Design review of a minibinder against the bS18 alanine N-acetyltransferase

The binder covered a stretch of exposed beta strands on the target, together with the loops at their ends and one side of a nearby helix. The surface mixed aliphatic and aromatic side chains with an acidic turn on one side and several arginines on the other. The target was the [ribosomal protein bS18]-alanine N-acetyltransferase from Betaproteobacteria, and the binder was a 63-residue helical minibinder.

Target sequence: MQALAFAPMREEDLDWVSAREAELHAHPWSRGNFADSLASGYDAWVLTCDGVSAGYAIVMNVLDEAHLLDIGIVAALQGRGLAMRFLDWLAEGAKARGACDFYLEVRPSNAAALRLYARSGFVEIGRRRGYYPAADGREDAIVMRRTL

Starting binder sequence: NKDEDDFADEYYKSIKKKLKILIKQLEAQLKANAGEDEDSEENKKIRRRIKALKQRLEYYENR

All structures and binding effects described here were predicted, not measured, and may be mistaken.

At the start, the binder's first helix ran from target Arg127 and Arg128, across His67 and Glu105, to the turn at Val62 through Glu65. Its second helix reached from target Ala39 and Ser40 past Met60 to Tyr131. Each candidate was made from the best design so far and compared with it, and all mutations were in the binder.

With Leu19Val/Ala52Met, predicted affinity fell. In the first helix, valine still lay against target Val62. In the second, methionine extended alanine's contact with target Ser40 to Asp36 and Tyr42, while binder Arg63 lost its hydrogen bond to the backbone of target Tyr131. The added packing brought no net benefit, and neither mutation could be singled out.

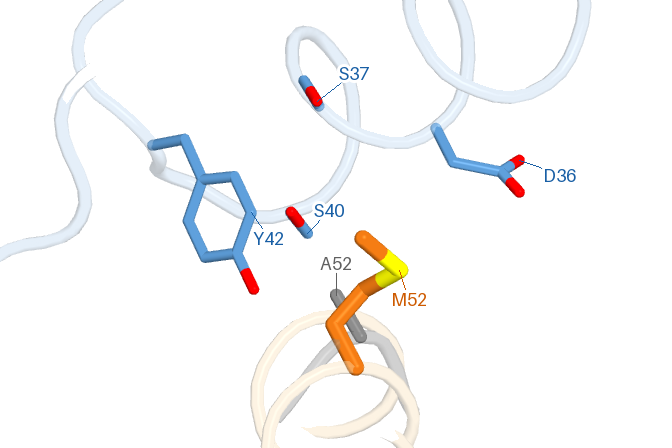
Ala52Met beside target Asp36, Ser40 and Tyr42, with the old side chain gray, the new one orange and target residues blue. Dashes in these pictures mark polar contacts in a single prediction; the text goes by what most predictions agree on, which may be fewer bonds.

Lys18Arg/Leu19Ile/Tyr59Asn scored far below the starting design. Lys18 had formed salt bridges with target Asp64 and Glu65, Leu19 had touched Val62, and Tyr59, late in the second helix, had hydrogen-bonded to target Tyr131. The candidate could not be placed reliably on the target, so the responsible change was unclear.

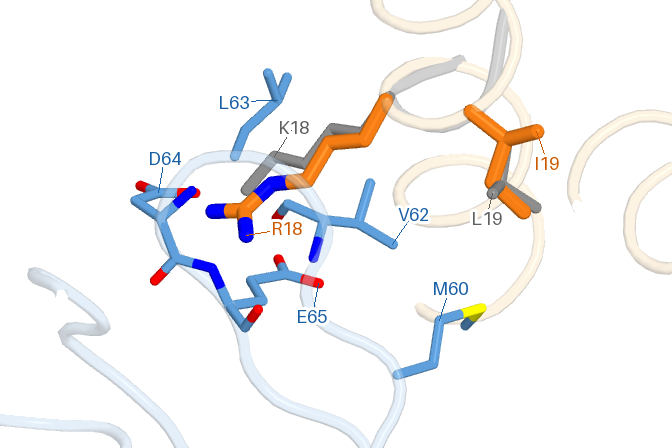
Lys18Arg and Leu19Ile laid onto the earlier pose, near target Val62, Asp64 and Glu65.

Ala8Ser/Ala52Met lowered predicted affinity. Ala8, in the first helix, had nestled against target Arg127 and Arg128. The binder shifted, neither new residue held a steady contact, and binder Arg48 lost its hydrogen bond to the backbone of target Ala39. A polar hydroxyl may have suited that close fit less well than a plain methyl group.

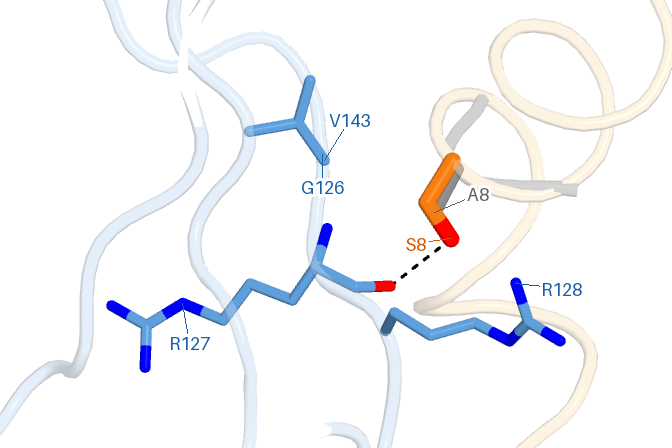
Ala8Ser near target Gly126, Arg127 and Arg128.

Asp5Ser/Ala8Ser scored about level with the starting design, which was retained. Asp5, early in the first helix, had only grazed target Arg127. The binder adopted a different pose in which neither serine engaged the target consistently, so the tie said little about whether serine fitted the original site.

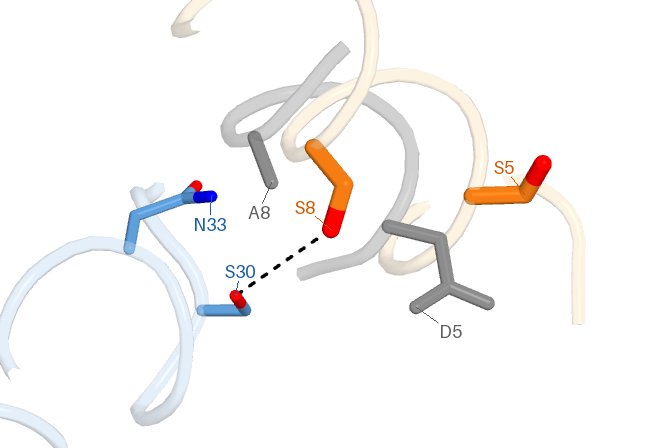
Ala8Ser and Asp5Ser, with the old binder laid onto the new pose, near target Ser30 and Asn33.

Predicted affinity dropped sharply with Lys18Tyr/Gln25Asn, both in the first helix, and no dependable pose emerged. Gln25 had merely brushed target Leu63, whereas Lys18 had paired with Asp64 and Glu65. Removing the positive charge from that acidic turn seemed the likelier cause.

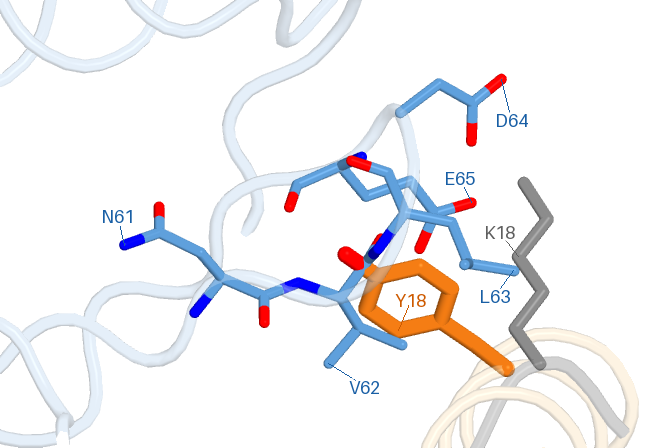
Lys18Tyr laid onto the earlier pose, beside target Leu63, Asp64 and Glu65.

Asp5Glu/Arg49His raised predicted affinity and became the best design so far. Glutamate, one carbon longer than aspartate, reached target Arg129 to form a salt bridge. In the second helix, His49 rested on target Gly41 where arginine had touched Ser40. Binder Glu4 also gained a backbone-to-backbone hydrogen bond with target Arg127. Closer pairing with the arginine-rich segment was a plausible explanation, although histidine may have contributed.

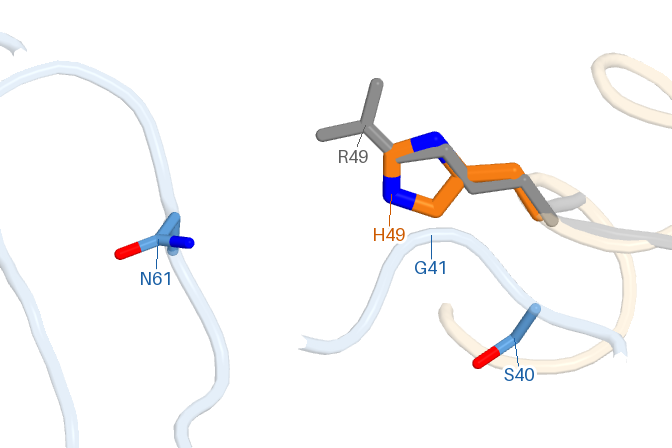
Arg49His near target Ser40, Gly41 and Asn61.

Tyr12Pro/Leu19Gln scored far below the new best design, and its placement was uncertain. Tyr12 had sat among target Glu105, Arg128, Tyr131 and Val143. Proline removed that ring and probably disrupted the middle of the first helix, while glutamine put a polar group where leucine had met target Val62.

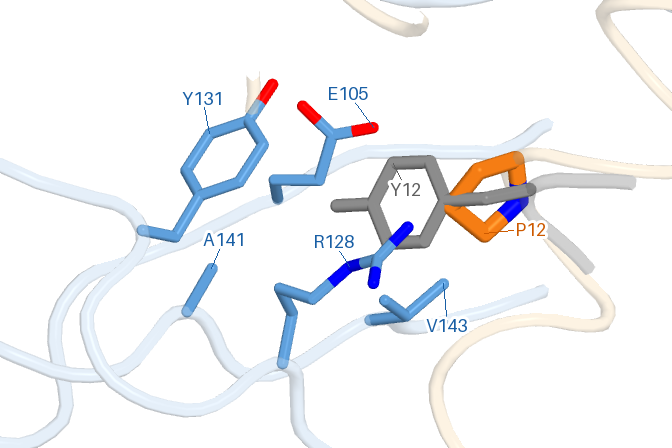
Tyr12Pro laid onto the earlier pose, among target Glu105, Arg128, Tyr131 and Val143.

For Lys18Arg/Arg63Met, predicted affinity went down. Arg18 preserved both salt bridges to target Asp64 and Glu65. At the binder's C-terminus, Met63 still touched target Tyr131 and removed a like-charge approach to Arg138, but its side chain could not replace arginine's hydrogen bond to the Tyr131 backbone. That loss may have mattered, as may the loss of binder Glu4's backbone bond to target Arg127.

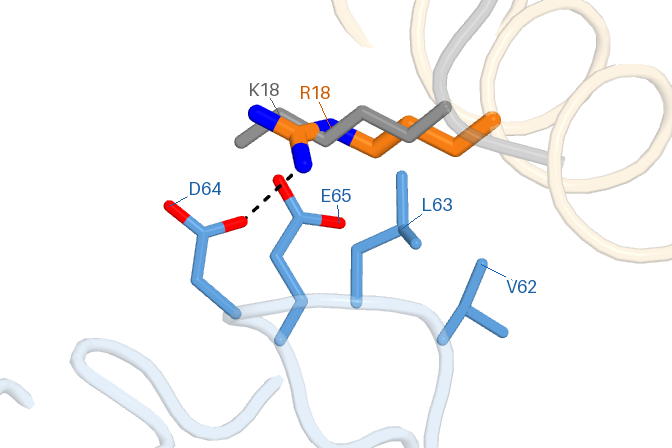
Lys18Arg beside target Leu63, Asp64 and Glu65.

Ala8Asp/His49Tyr brought a large fall in predicted affinity. The binder took up another pose, with Asp8 off the target and Tyr49 against target Val62 and Leu63 instead of Gly41. Every replacement of Ala8 had coincided with a moved binder, suggesting that its snug position suited alanine, even with target arginines nearby to attract an acid.

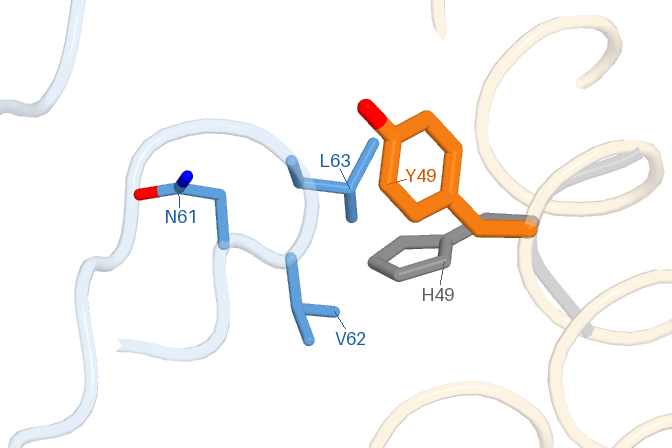
His49Tyr, with the old binder laid onto the new pose, near target Asn61, Val62 and Leu63.

Ile15Leu/Ala52Met scored above the best design so far and replaced it. Leu15, midway along the first helix, kept isoleucine's contact with target His67 but gave up Val62. Met52 added target Asp36 to alanine's contact with Tyr42, and binder Arg48 moved its hydrogen bonding from the backbone of target Ala39 to that of Ala35 and Asp36. Met52 had appeared in two lower-scoring candidates, so either its value depended on the surrounding sequence or leucine, which favors helices more than isoleucine does, supplied the gain.

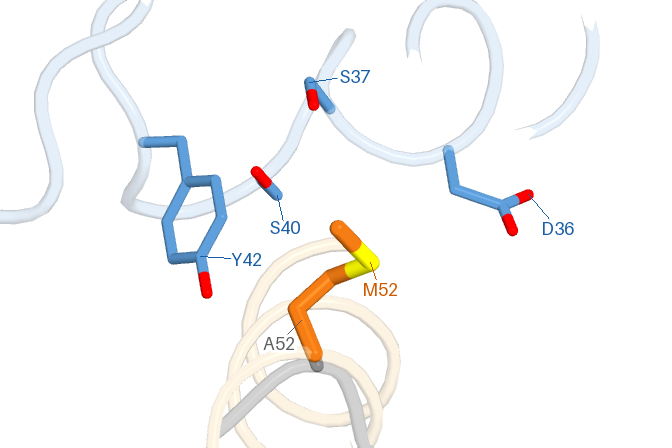
Ala52Met near target Asp36, Ser37, Ser40 and Tyr42.

Predicted affinity rose with Glu4Pro/Phe7Leu/Lys45Gln, and all three were carried forward. Proline, which is well tolerated at the start of a helix, gave up a salt bridge to target Arg127 but packed against it, with a hydrogen bond between their backbones. It also removed a negative charge near target Glu124. Leu7 settled onto target Ile125, which phenylalanine had only skimmed, and binder Glu5 gained a salt bridge to target Arg128 and a hydrogen bond to the Arg129 backbone. Gln45, in the second helix, stayed as peripheral as lysine, so a better-seated first helix was the likely source of the gain.

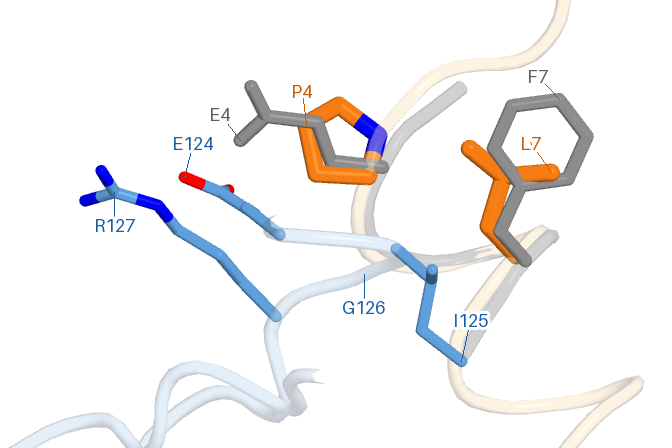
Glu4Pro and Phe7Leu along target Glu124, Ile125, Gly126 and Arg127.

Tyr11Trp/Arg48Phe scored below that design. In the first helix, tryptophan kept tyrosine's packing against target His67, Tyr103, Ile125 and Val143 and added Glu105, but lost the hydrogen bond to His67. Phe48 traded a hydrogen bond to the target Ala39 backbone for packing against Asp36, Ala39 and Ser40. Binder Glu5 also lost its polar links to target Arg128 and Arg129. The extra aromatic surface apparently did not make up for these losses.

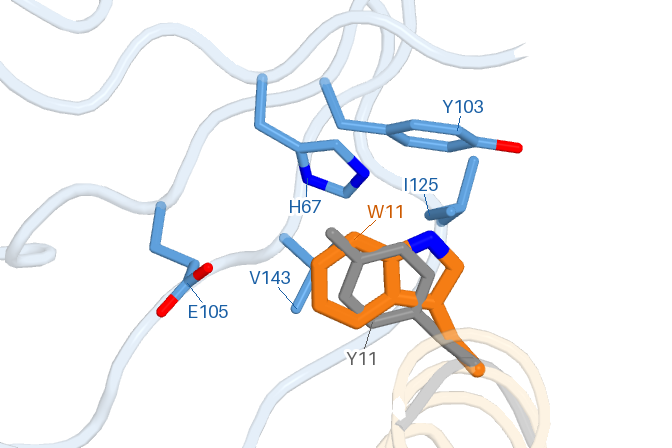
Tyr11Trp among target His67, Tyr103, Glu105, Ile125 and Val143.

Tyr11Phe/Arg63Asn left predicted affinity essentially unchanged and was not adopted. Phe11 kept the same packing without the hydrogen bond to target His67, implying that the ring mattered more than its hydroxyl. Asn63 still touched target Tyr131, losing both the bond to its backbone and the like-charge approach to Arg138. That bond therefore looked dispensable, and an incomplete explanation for the earlier Met63 result.

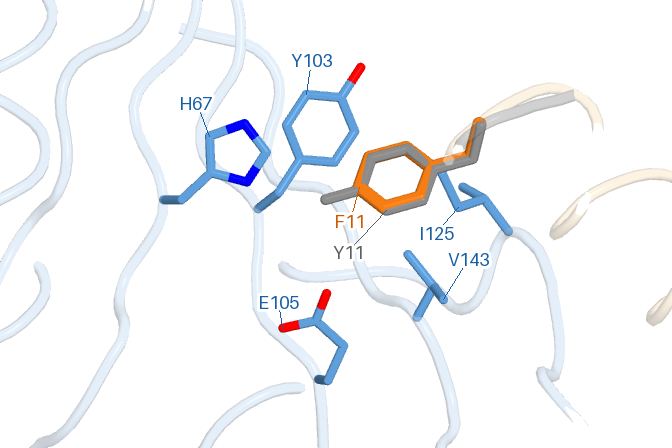
Tyr11Phe among target His67, Tyr103, Ile125 and Val143.

With Leu15Arg/Arg63Tyr, predicted affinity fell steeply. Arg15 added a hydrogen bond to target His67 but brought a charge into a position held by aliphatic residues until then. Tyr63 lay against target Arg128 instead of Tyr131, and binder Glu5 and Asp9 both lost their salt bridges to Arg128. Either the charge near the interface center or the disturbance around Arg128 could have been costly.

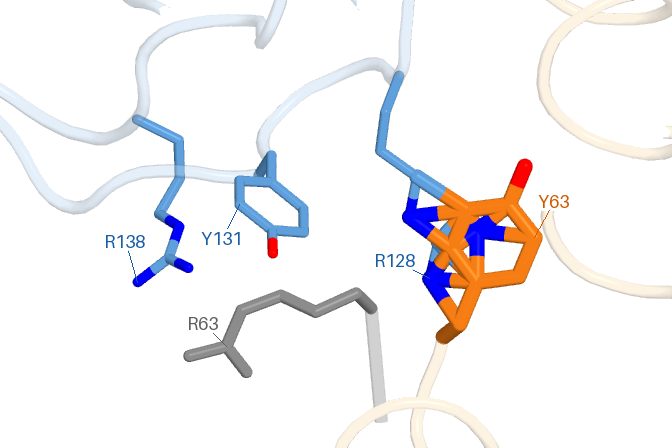
Arg63Tyr near target Arg128, Tyr131 and Arg138.

Leu7Tyr/Tyr12Trp/Tyr59Lys came in below the best design so far. Tyr7 hardly reached target Ile125, much like the original phenylalanine. Trp12 kept tyrosine's neighbors but not its hydrogen bond to target Glu105, which binder Tyr11 took up instead. Lys59 lost the hydrogen bond and most of the contact with target Tyr131. Each site had given something up, so the cost could not be assigned to one.

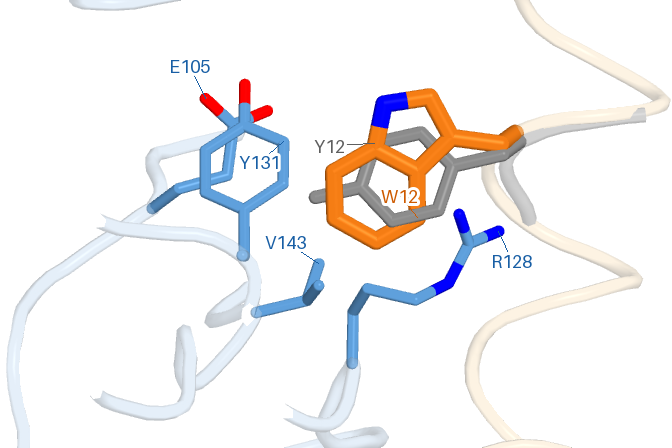
Tyr12Trp among target Glu105, Arg128, Tyr131 and Val143.

Tyr12Ile/Gln25Arg reduced predicted affinity. Position 25 remained at the fringe near target Leu63, while Ile12 touched only Arg128, leaving Glu105, Tyr131 and Val143. Binder Tyr60 picked up a hydrogen bond to target Glu105, but the salt bridges from binder Glu5 and Asp9 to Arg128 were lost. The short, branched side chain probably filled this site too poorly.

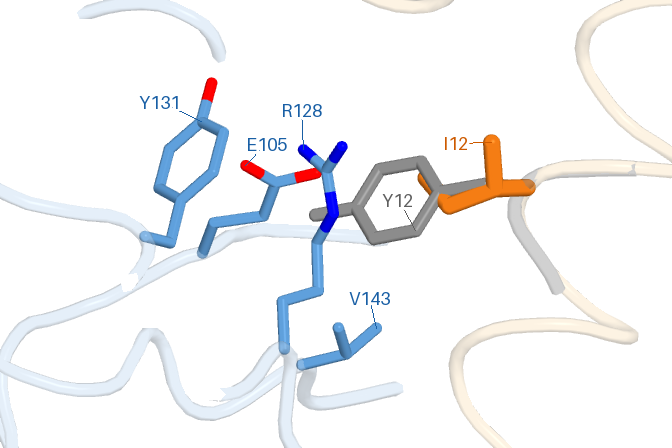
Tyr12Ile near target Glu105, Arg128, Tyr131 and Val143.

Tyr11Phe/Leu19Val scored about the same as the best design so far, which stayed in place. Phe11 again did without the hydrogen bond to target His67, and this time also left Ile125. Val19 kept target Val62 but no longer reached Met60, which binder Tyr60 now touched. Both positions appeared to tolerate a slightly smaller nonpolar residue in this setting.

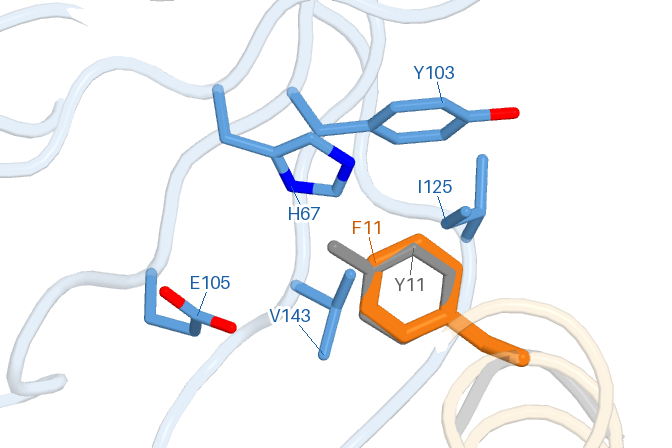
Tyr11Phe near target His67, Tyr103 and Val143.

Predicted affinity declined with Leu7Ile/Leu15Met/Tyr59Ile. Ile7 held target Ile125 and added Gly126, and Met15 stayed against His67, but Ile59 had no lasting contact with Tyr131. Binder Glu5 also switched its salt bridge from target Arg128 to Arg129. Losing the Tyr59 ring was a plausible cause, since every candidate that replaced it scored lower, though always with other mutations present.

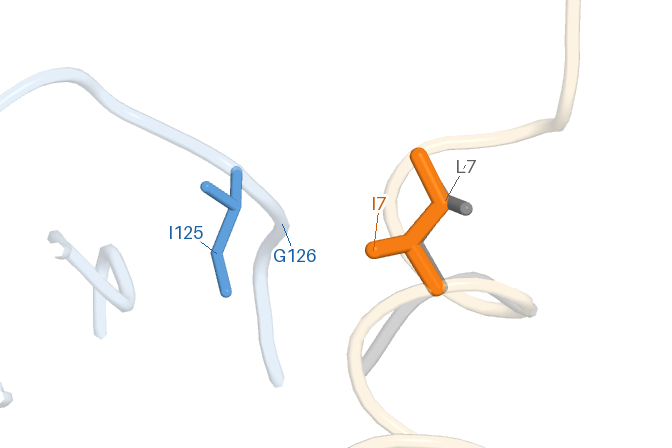
Leu7Ile beside target Ile125 and Gly126.

Ser14Asn/Lys18Val scored far below the best design so far and yielded no trustworthy pose. Ser14, in the first helix, had made only glancing contact with target Glu65. Valine could not reproduce lysine's salt bridges to Asp64 and Glu65, which, as with tyrosine earlier, pointed to a need for positive charge there.

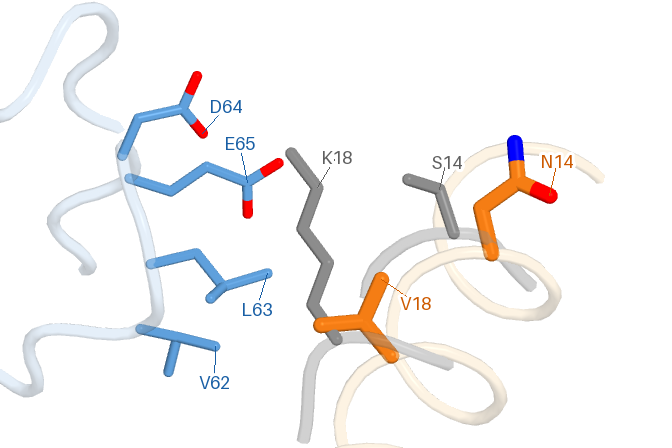
Lys18Val and Ser14Asn laid onto the earlier pose, near target Leu63, Asp64 and Glu65.

The best design overall carried Glu4Pro/Asp5Glu/Phe7Leu/Ile15Leu/Lys45Gln/Arg49His/Ala52Met. It scored far above the starting design, and its interface was modelled with confidence.

Final binder sequence: NKDPEDLADEYYKSLKKKLKILIKQLEAQLKANAGEDEDSEENKQIRRHIKMLKQRLEYYENR

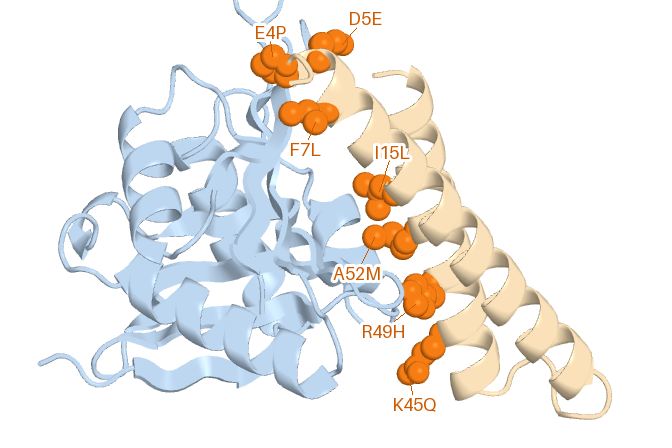
The final complex, with the target pale blue, the binder pale orange and side chains that differ from the start shown as orange spheres.

The predictions favored a first helix with a nonpolar center and complementary charges on either side. That meant Tyr or Phe at binder position 11 against target His67, Tyr103 and Val143, Tyr12 reaching Glu105, and aliphatic residues at 15 and 19, with Ile21 and Leu22, which were never varied, covering target Leu63. Lys18 faced target Asp64 and Glu65, while Glu5 and Asp9 paired with Arg128. Pro4, Leu7 and a small Ala8 fitted closely along target Ile125 to Arg128. On the second helix, the favored design placed His49 at target Gly41, Met52 at Asp36 and Tyr42, and Tyr59 at Tyr131, with Arg48 bonding to the target backbone.

The predictions argued against an uncharged residue at binder position 18, proline or isoleucine at 12, arginine at 15, aspartate at 8 and loss of the ring at 59. Larger aromatics at 7, 11 and 12 showed no advantage. Because mutations always came in groups, these preferences were inferences from combinations.